**Biochemist:** The target is the bacterial large ribosomal subunit protein uL18: MKRLFNPTKNKLRQARHSRVRADVKGTAQTPRLSVFRSLKKISAQLIDDDKGQTLCAADGSQIKEKKAEGYGGKAAQSFLTGKLLAEKAQKKNIVKIVFDRGGYKYHGRVKALAEGARAGGLQF

The starting binder is a nanobody: EVQLLESGGGLVQPGGSLRLSCAASGFTISSHTMSWVRQAPGKGPEWVSAIGFFLGSTDYADSVKGRFTISRDNSKNTLYLQMNSLRAEDTAVYYCAKTDYEGGRAYAYRGQGTLVTVSS

In silico complex, binder last:
């Protein structure tokens, strides 16, 4: 018998999602890489969750190239955005990060951004 | 192997300018984050500036912002530091540094340095 009590089940799933999300926590030495994706844009931040502070950020709008590392179009932009984030991180001596998949699947542009960050030397 | 040779230091009056050069060999400077570090007499090393390995974004210590400019000439494999409005507190040995990342750790390779003395 399926319960019409879906709100409680959904609350438990949302609470489990919150706990999983809370397990992805950034510090100053190992910040959280958080991805933002919209239809036309991608960006990423390195976040110190202890201080609620963004340590550095990269925006896909800073990228003019349309190809990179076998990627094309929006995936290439995403890859190079990850590489730019790594460049900014290196200048702050940030090497190790925790990747926050959040509500995105590790696929397409999100995966391309992560691969770009790795190509730029970030470890995760 | 990797070699970095700094030059262009000297004696300069306050308010003056100098351009430091760092000739690199054994690697391509545009593929690495490059930096300038200085060490004043009797003090520990101080980071001055960096230029990134990808789009070449730059950063500066607050003490030098607006006065110093980091740049590179990829055709000459050379890093530069243009220093303007020099102050006595800028007196130091200046080192060019290449930062590598291995095993999650940062390594800095630097040259022998070039002395900048700012005095009246």
């Amino acid at each position: 018998m399926k319960r019409l009590f879906n709100p409680t089940k959904n609350k438990l799933r949302q609470a489990r999602h919150s706990r999983v999300r809370a397990d992805v926590k950034g510090t100053a030495q190992t910040p959280r890489l958080s991805v933002f994706r919209s239809l036309k844009k991608i960006s990423a931040q390195l976040i110190d969750d202890d201080k609620g502070q963004t340590l550095c950020a990269a925006d896909g709008s800073q990228i003019k190239e349309k190809k990179a590392e076998g990627y094309g179009g929006k995936a290439a932009q995403s890859f190079l955005t990850g590489k730019l984030l790594a460049e900014k991180a290196q200048k702050k001596n940030i090497v190790k990060i925790v990747f926050d998949r959040g509500g995105y699947k590790y696929h397409g542009r999100v995966k391309a951004l992560a691969e770009g960050a790795r190509a730029g030397g970030l470890q995760f | 192997e990797v070699q970095l040779l700094e030059s262009g230091g000297g004696l300069v009056q306050p308010g003056g300018s100098l351009r430091l050069s760092c000739a690199a060999s054994g690697f391509t400077i545009s593929s690495h984050t490059m930096s300038w570090v200085r060490q004043a007499p009797g003090k520990g090393p101080e980071w001055v500036s960096a230029i990134g390995f990808f789009l070449g974004s730059t950063d500066y210590a607050d003490s030098v912002k607006g006065r110093f400019t980091i740049s590179r000439d990829n055709s000459k494999n050379t890093l530069y530091l243009q220093m303007n409005s020099l102050r006595a507190e800028d007196t130091a040995v200046y080192y060019c540094a290449k930062t590598d990342y291995e095993g999650g750790r940062a390594y800095a390779y630097r040259g022998q340095g070039t002395l900048v003395t700012v005095s009246s």

**Structural biologist:** Every structure and outcome here comes from prediction rather than measurement.

**Biochemist:** Numbering sequentially along each chain, the binder's Phe54 in CDR2 lies against the target's Leu80, Lys83, Leu84 and Glu87, and its backbone hydrogen-bonds to Glu87. How do you rate Phe54Trp?

**Structural biologist:** Harmful, by prediction, so the starting design remains the running best. The variant has no reliable bound structure. Tryptophan is also aromatic, but its larger ring may fit poorly against this helix.

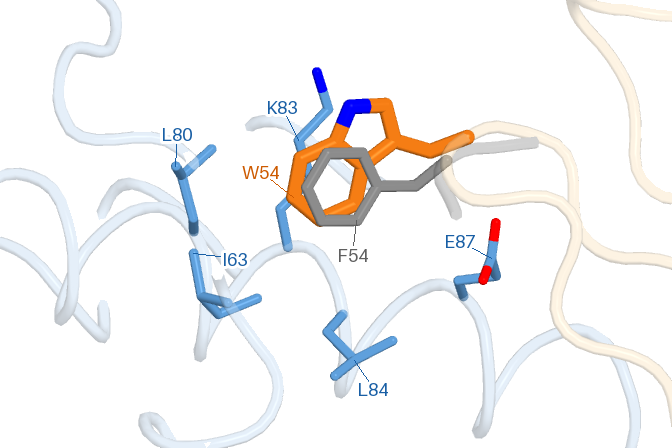
Phe54Trp, with the old side chain gray, the new one orange, and target residues including Leu80, Lys83, Leu84 and Glu87 blue. In every panel, a dashed line is a polar contact in that particular model; only those that persist from model to model count as bonds in the text.

**Biochemist:** The binder's Ala50, in CDR2, touches the target's Lys91. Does Ala50Asp retain less affinity than the running best?

**Structural biologist:** Yes, it is predicted to retain less, and its placement is uncertain. An acid beside a lysine sounds attractive, but the binder's Asp59 already pairs with that lysine, and another carboxylate may be costly to bury.

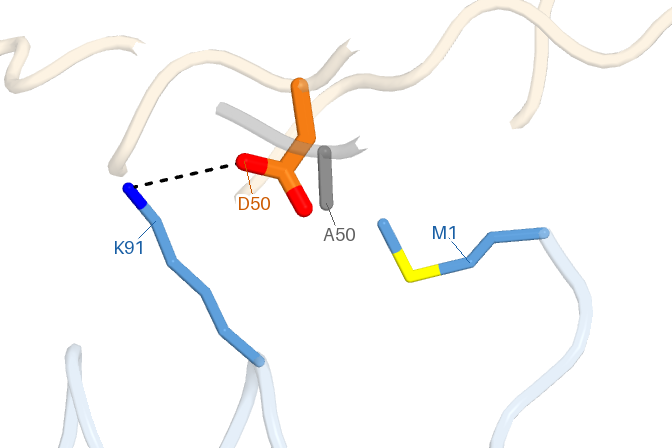
Ala50Asp with the target's Met1 and Lys91.

**Biochemist:** In CDR1, Thr33 hydrogen-bonds to the target's Gln90 and rests against Lys91. Does Thr33Tyr improve on the running best?

**Structural biologist:** No, predicted binding declines. No dependable complex emerges, so I can only infer that tyrosine is too long for a place where threonine's hydroxyl already reaches its partner.

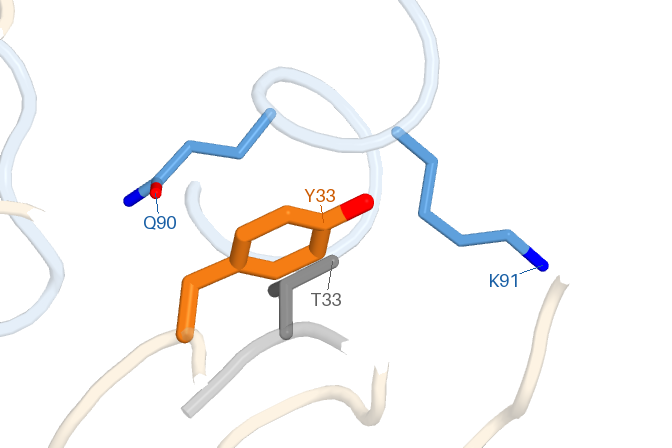
Thr33Tyr beside the target's Gln90 and Lys91.

**Biochemist:** Ser57 in CDR2 hydrogen-bonds to the target's Glu87 and Lys91, with a backbone bond to Lys91 too. True or false: Ser57Glu binds less well than the running best.

**Structural biologist:** True, as modelled, and the bound arrangement is unclear. Glutamate removes a hydrogen-bond donor and probably brings a repelling charge close to the target's Glu87.

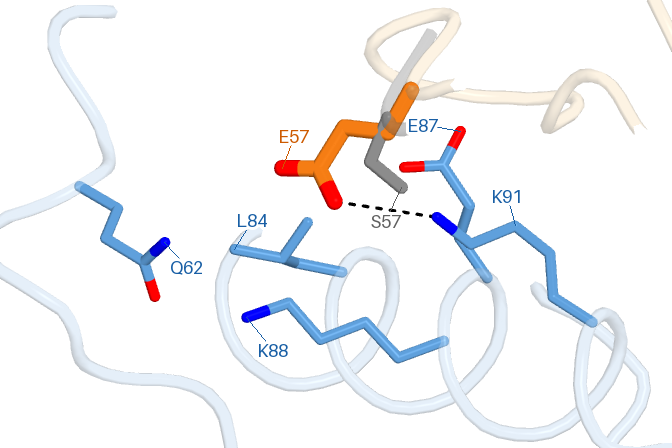
Ser57Glu among target residues including Glu87, Lys88 and Lys91.

**Biochemist:** Tyr101 in CDR3 contacts the target's Gln90 and Val95, and hydrogen-bonds to the Gln90 backbone. Tell me plainly whether Tyr101Leu helps or harms.

**Structural biologist:** It helps predicted binding, and this variant becomes the running best. Leucine gives up the hydrogen bond, but still meets Gln90 and Val95 and adds the target's Gly121. The binder's Thr33 now also nestles against Gln90. A smaller nonpolar side chain may let the surfaces sit closer.

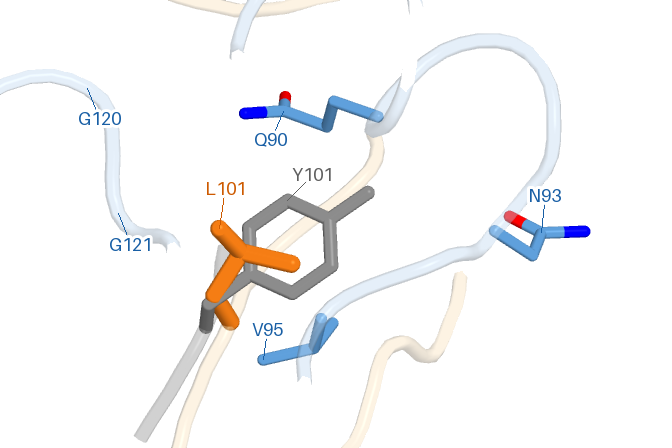
Tyr101Leu with target residues including Gln90, Val95 and Gly121.

**Biochemist:** With Leu101 carried forward, rate Ala106Pro, at a CDR3 position touching the target's Asn93.

**Structural biologist:** It is expected to harm binding. Proline still touches Asn93, and the binder's Tyr107 gains packing and a hydrogen bond there. However, Leu101 leaves the target's Gly121, and the backbone bond to the target's Gln123 passes from Gly104 to Leu101. Proline's rigidity may reshape the loop at a cost the new contacts cannot repay.

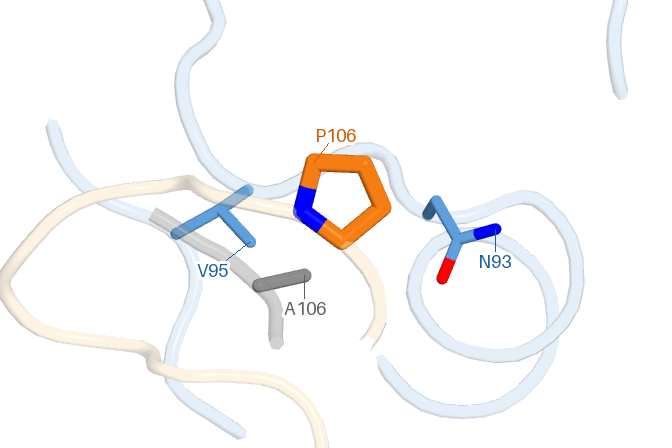
Ala106Pro near the target's Asn93 and Val95.

**Biochemist:** Return to the binder's Ser57, which bonds to the target's Glu87 and Lys91. Does Ser57Thr retain less affinity than the running best?

**Structural biologist:** No, it is predicted to hold more, and Thr57 joins Leu101 in the running best. Threonine preserves serine's hydrogen bonds while adding packing and a backbone bond to Glu87. Its methyl group probably fills a little space and steadies the loop, leaving the hydroxyl at work.

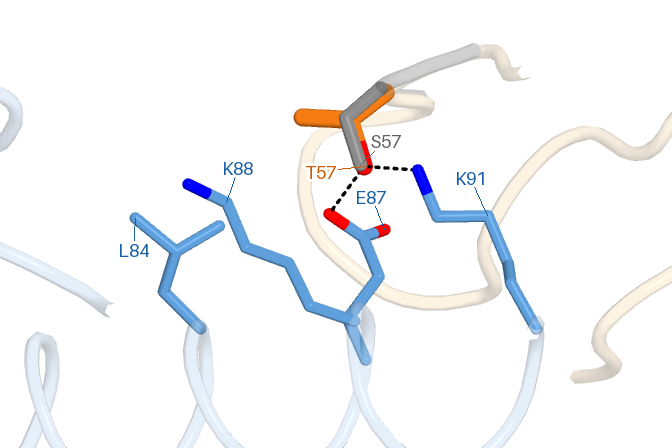
Ser57Thr with the target's Leu84, Glu87, Lys88 and Lys91.

**Biochemist:** Gly52 in CDR2 only grazes the target's Glu87 and Lys91. Does Gly52Asp improve binding over this new running best?

**Structural biologist:** No, computed binding falls steeply, with no trustworthy placement. Sparse contact need not mean spare room: a side chain here may crowd the interface or disturb the loop's shape.

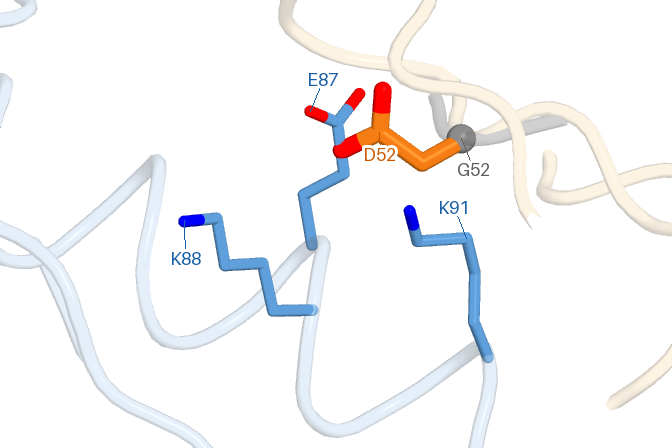
Gly52Asp laid onto the earlier design's pose, with the target's Glu87, Lys88 and Lys91.

**Biochemist:** Phe53 in CDR2 lies across the target's Lys83, Ala86, Glu87, Gln90 and Gly120, with a backbone bond to Glu87. True or false: Phe53Ser binds less well than the running best.

**Structural biologist:** True, far less well in the prediction. Serine keeps that backbone bond but none of the ring's packing, and the binder's Thr57 loses its own backbone bond to Glu87. The broad ring appears to anchor the loop.

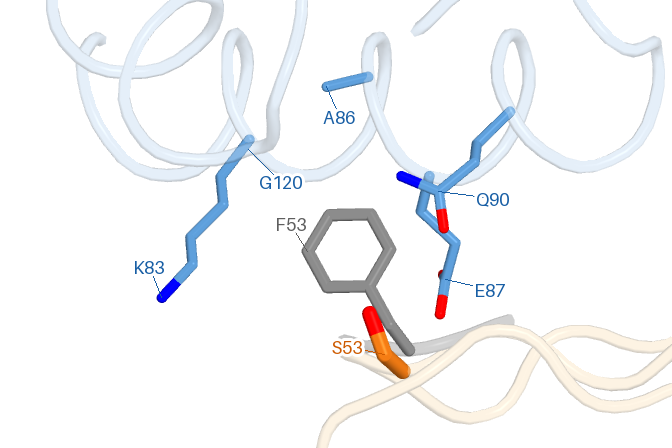
Phe53Ser with the target's Lys83, Ala86, Glu87, Gln90 and Gly120.

**Biochemist:** Asp59 in CDR2 sits against the target's Lys91 and forms a salt bridge with it. Does Asp59Asn help or harm?

**Structural biologist:** It harms predicted binding greatly, and the complex cannot be modelled with confidence. Asparagine is about the same size but neutral, which suggests that the negative charge is what matters.

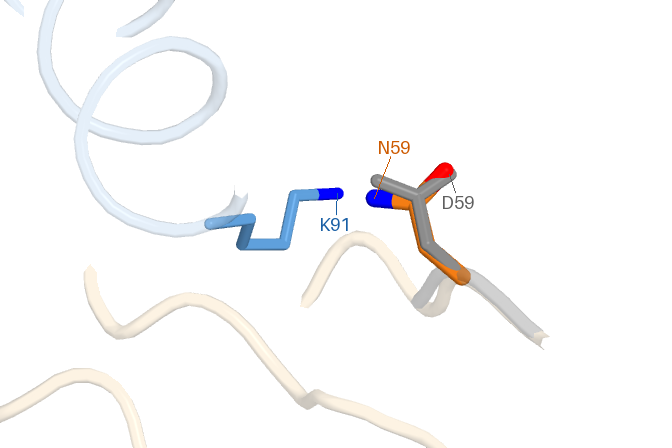
Asp59Asn overlaid on the earlier design's pose, beside the target's Lys91.

**Biochemist:** Rate Phe53Val, which replaces the binder's ring lying across the target's helix and Gly120.

**Structural biologist:** Very harmful, by prediction, with no convincing bound structure. Valine is hydrophobic but short. Taken with serine, it suggests that this position needs the reach and flat surface of a ring.

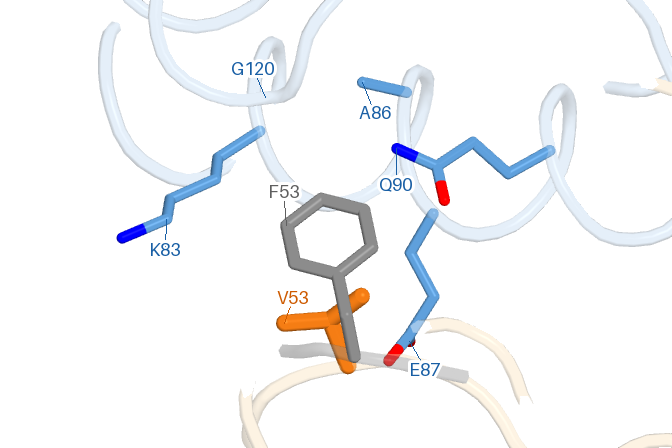
Phe53Val on the earlier design's pose, with target residues including Ala86, Gln90 and Gly120.

**Biochemist:** Gly52His puts a ring where the binder just brushes the target's Glu87 and Lys91. Does it retain less affinity than the running best?

**Structural biologist:** Yes, far less is predicted, and its contacts cannot be assigned reliably. Histidine is mostly neutral, so aspartate's charge is unlikely to be the whole problem here.

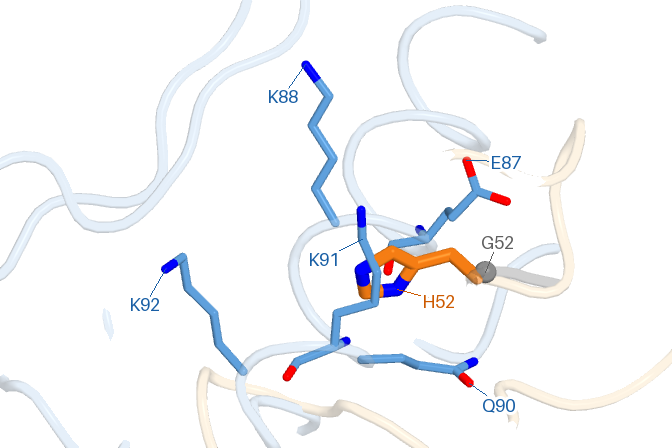
Gly52His on the earlier design's pose, with target residues including Glu87, Gln90 and Lys91.

**Biochemist:** The binder's Phe54 covers the target's Leu80 and Leu84, along with Lys83 and Glu87. Does Phe54Glu improve on the running best?

**Structural biologist:** No, predicted binding declines sharply, leaving no credible pose. Glutamate would probably cover the leucines poorly and repel Glu87, whatever attraction Lys83 offers.

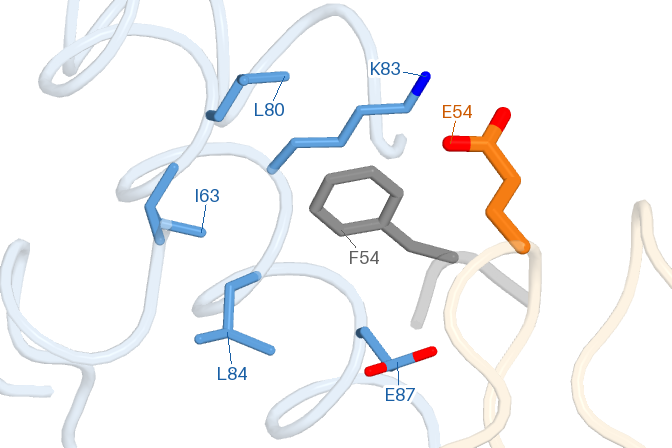
Phe54Glu on the earlier design's pose, with target residues including Leu80, Leu84 and Glu87.

**Biochemist:** Gly52Lys brings a positive charge to the binder position that skims the target's Glu87 and Lys91. True or false: it binds less well than the running best.

**Structural biologist:** True, and the computed loss is large, again without a reliable complex. Acidic, aromatic and basic replacements all fare badly, pointing to a need for glycine's small size or backbone freedom.

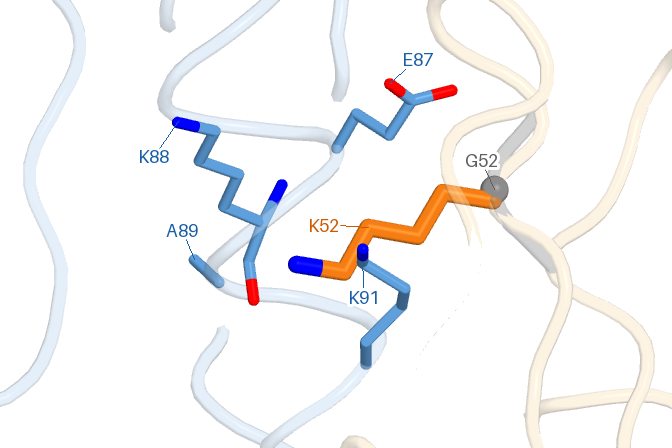
Gly52Lys on the earlier design's pose, with target residues including Glu87 and Lys91.

**Biochemist:** Gly56 in CDR2 hydrogen-bonds through its backbone to the target's Glu87. Plainly, does Gly56His help or harm?

**Structural biologist:** It harms modelled binding. That bond survives, and the binder's Leu101 gains a backbone bond to the target's Gln123, but the binder's Thr57 loses its backbone bond to Glu87. Histidine may strain the turn, though these contacts alone hardly explain the decline.

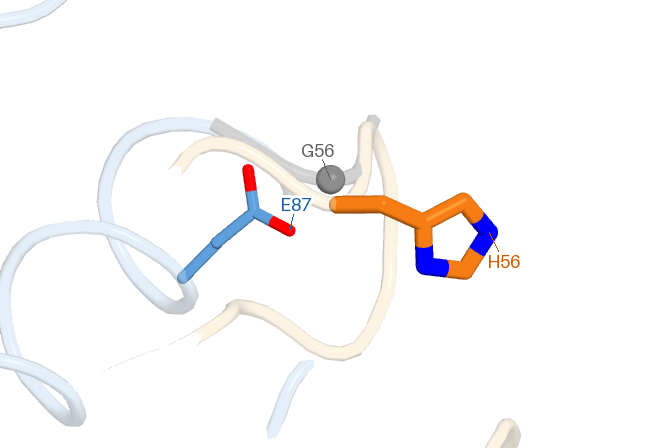
Gly56His beside the target's Glu87.

**Biochemist:** The binder's Thr57 leans on the target's Glu87 and bonds to both Glu87 and Lys91 through side chain and backbone. How do you rate Thr57Val?

**Structural biologist:** Very harmful to predicted binding. Valine keeps the Glu87 packing and the backbone bond to Lys91, but loses the other hydrogen bonds, and the binder's Asp59 loses its salt bridge. Valine has nearly threonine's shape, so the hydroxyl looks decisive, perhaps also holding the target's Lys91 in place.

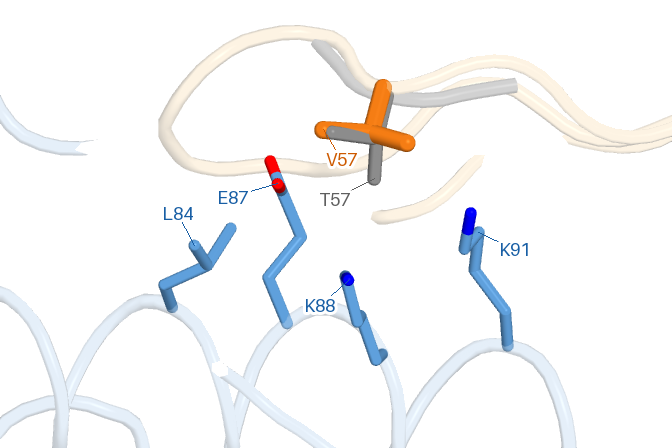
Thr57Val with the target's Leu84, Glu87, Lys88 and Lys91.

**Biochemist:** In the running best, Leu101 now contacts the target's Gln90 and Gly121. Does Leu101Pro retain less affinity?

**Structural biologist:** Yes, it is expected to retain less. Proline keeps Gly121 and gains a backbone bond to the target's Gln123, but no longer reaches Gln90. The binder's Gly104 and Thr57 lose their backbone bonds to Gln123 and Glu87, respectively. The short, rigid residue may shift how the binder sits.

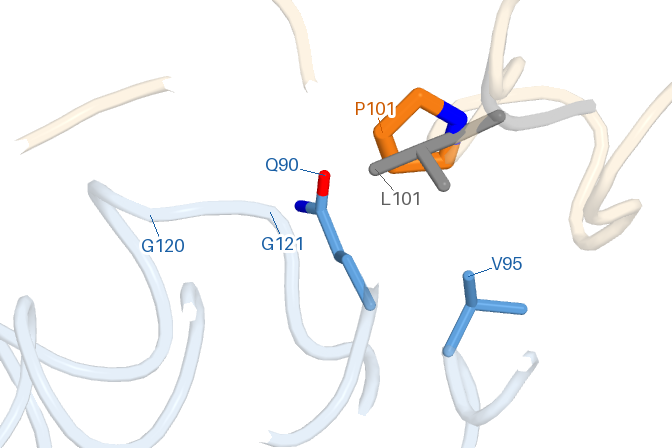
Leu101Pro with the target's Gln90, Val95, Gly120 and Gly121.

**Biochemist:** Which design is best overall?

**Structural biologist:** The one carrying the mutations Tyr101Leu and Ser57Thr. Its predicted binding is far better than the starting design's, although the modelled interface is only moderately confident. Its sequence is: EVQLLESGGGLVQPGGSLRLSCAASGFTISSHTMSWVRQAPGKGPEWVSAIGFFLGTTDYADSVKGRFTISRDNSKNTLYLQMNSLRAEDTAVYYCAKTDLEGGRAYAYRGQGTLVTVSS

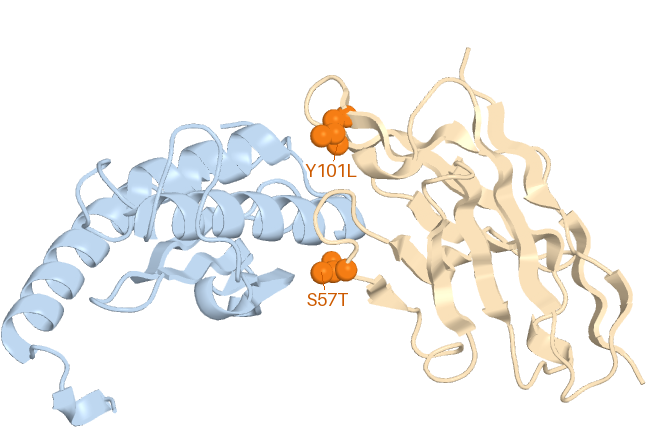
The whole final complex, with the target pale blue, the binder pale orange, and the Tyr101Leu and Ser57Thr side chains as orange spheres.

**Biochemist:** What does this target want from a binder?

**Structural biologist:** The predictions favor a CDR2 fitted closely to the helix bearing the target's Glu87 and Lys91. The binder's backbone from Phe53 to Thr57 hydrogen-bonds to Glu87, while phenylalanines at 53 and 54 supply broad packing. Position 57 needs a small side chain with a hydroxyl, preferably threonine, and position 59 a negative charge for Lys91. Around these, the predictions favor the binder's Thr33 against the target's Gln90, and leucine at 101 between Gln90 and Gly121.

They also favor keeping the binder's Ala50, Gly52 and Gly56 small. They disfavor acids at 50, 52, 54 and 57, extra bulk at 33 or 54, shrinking Phe53, and proline at 101 or 106.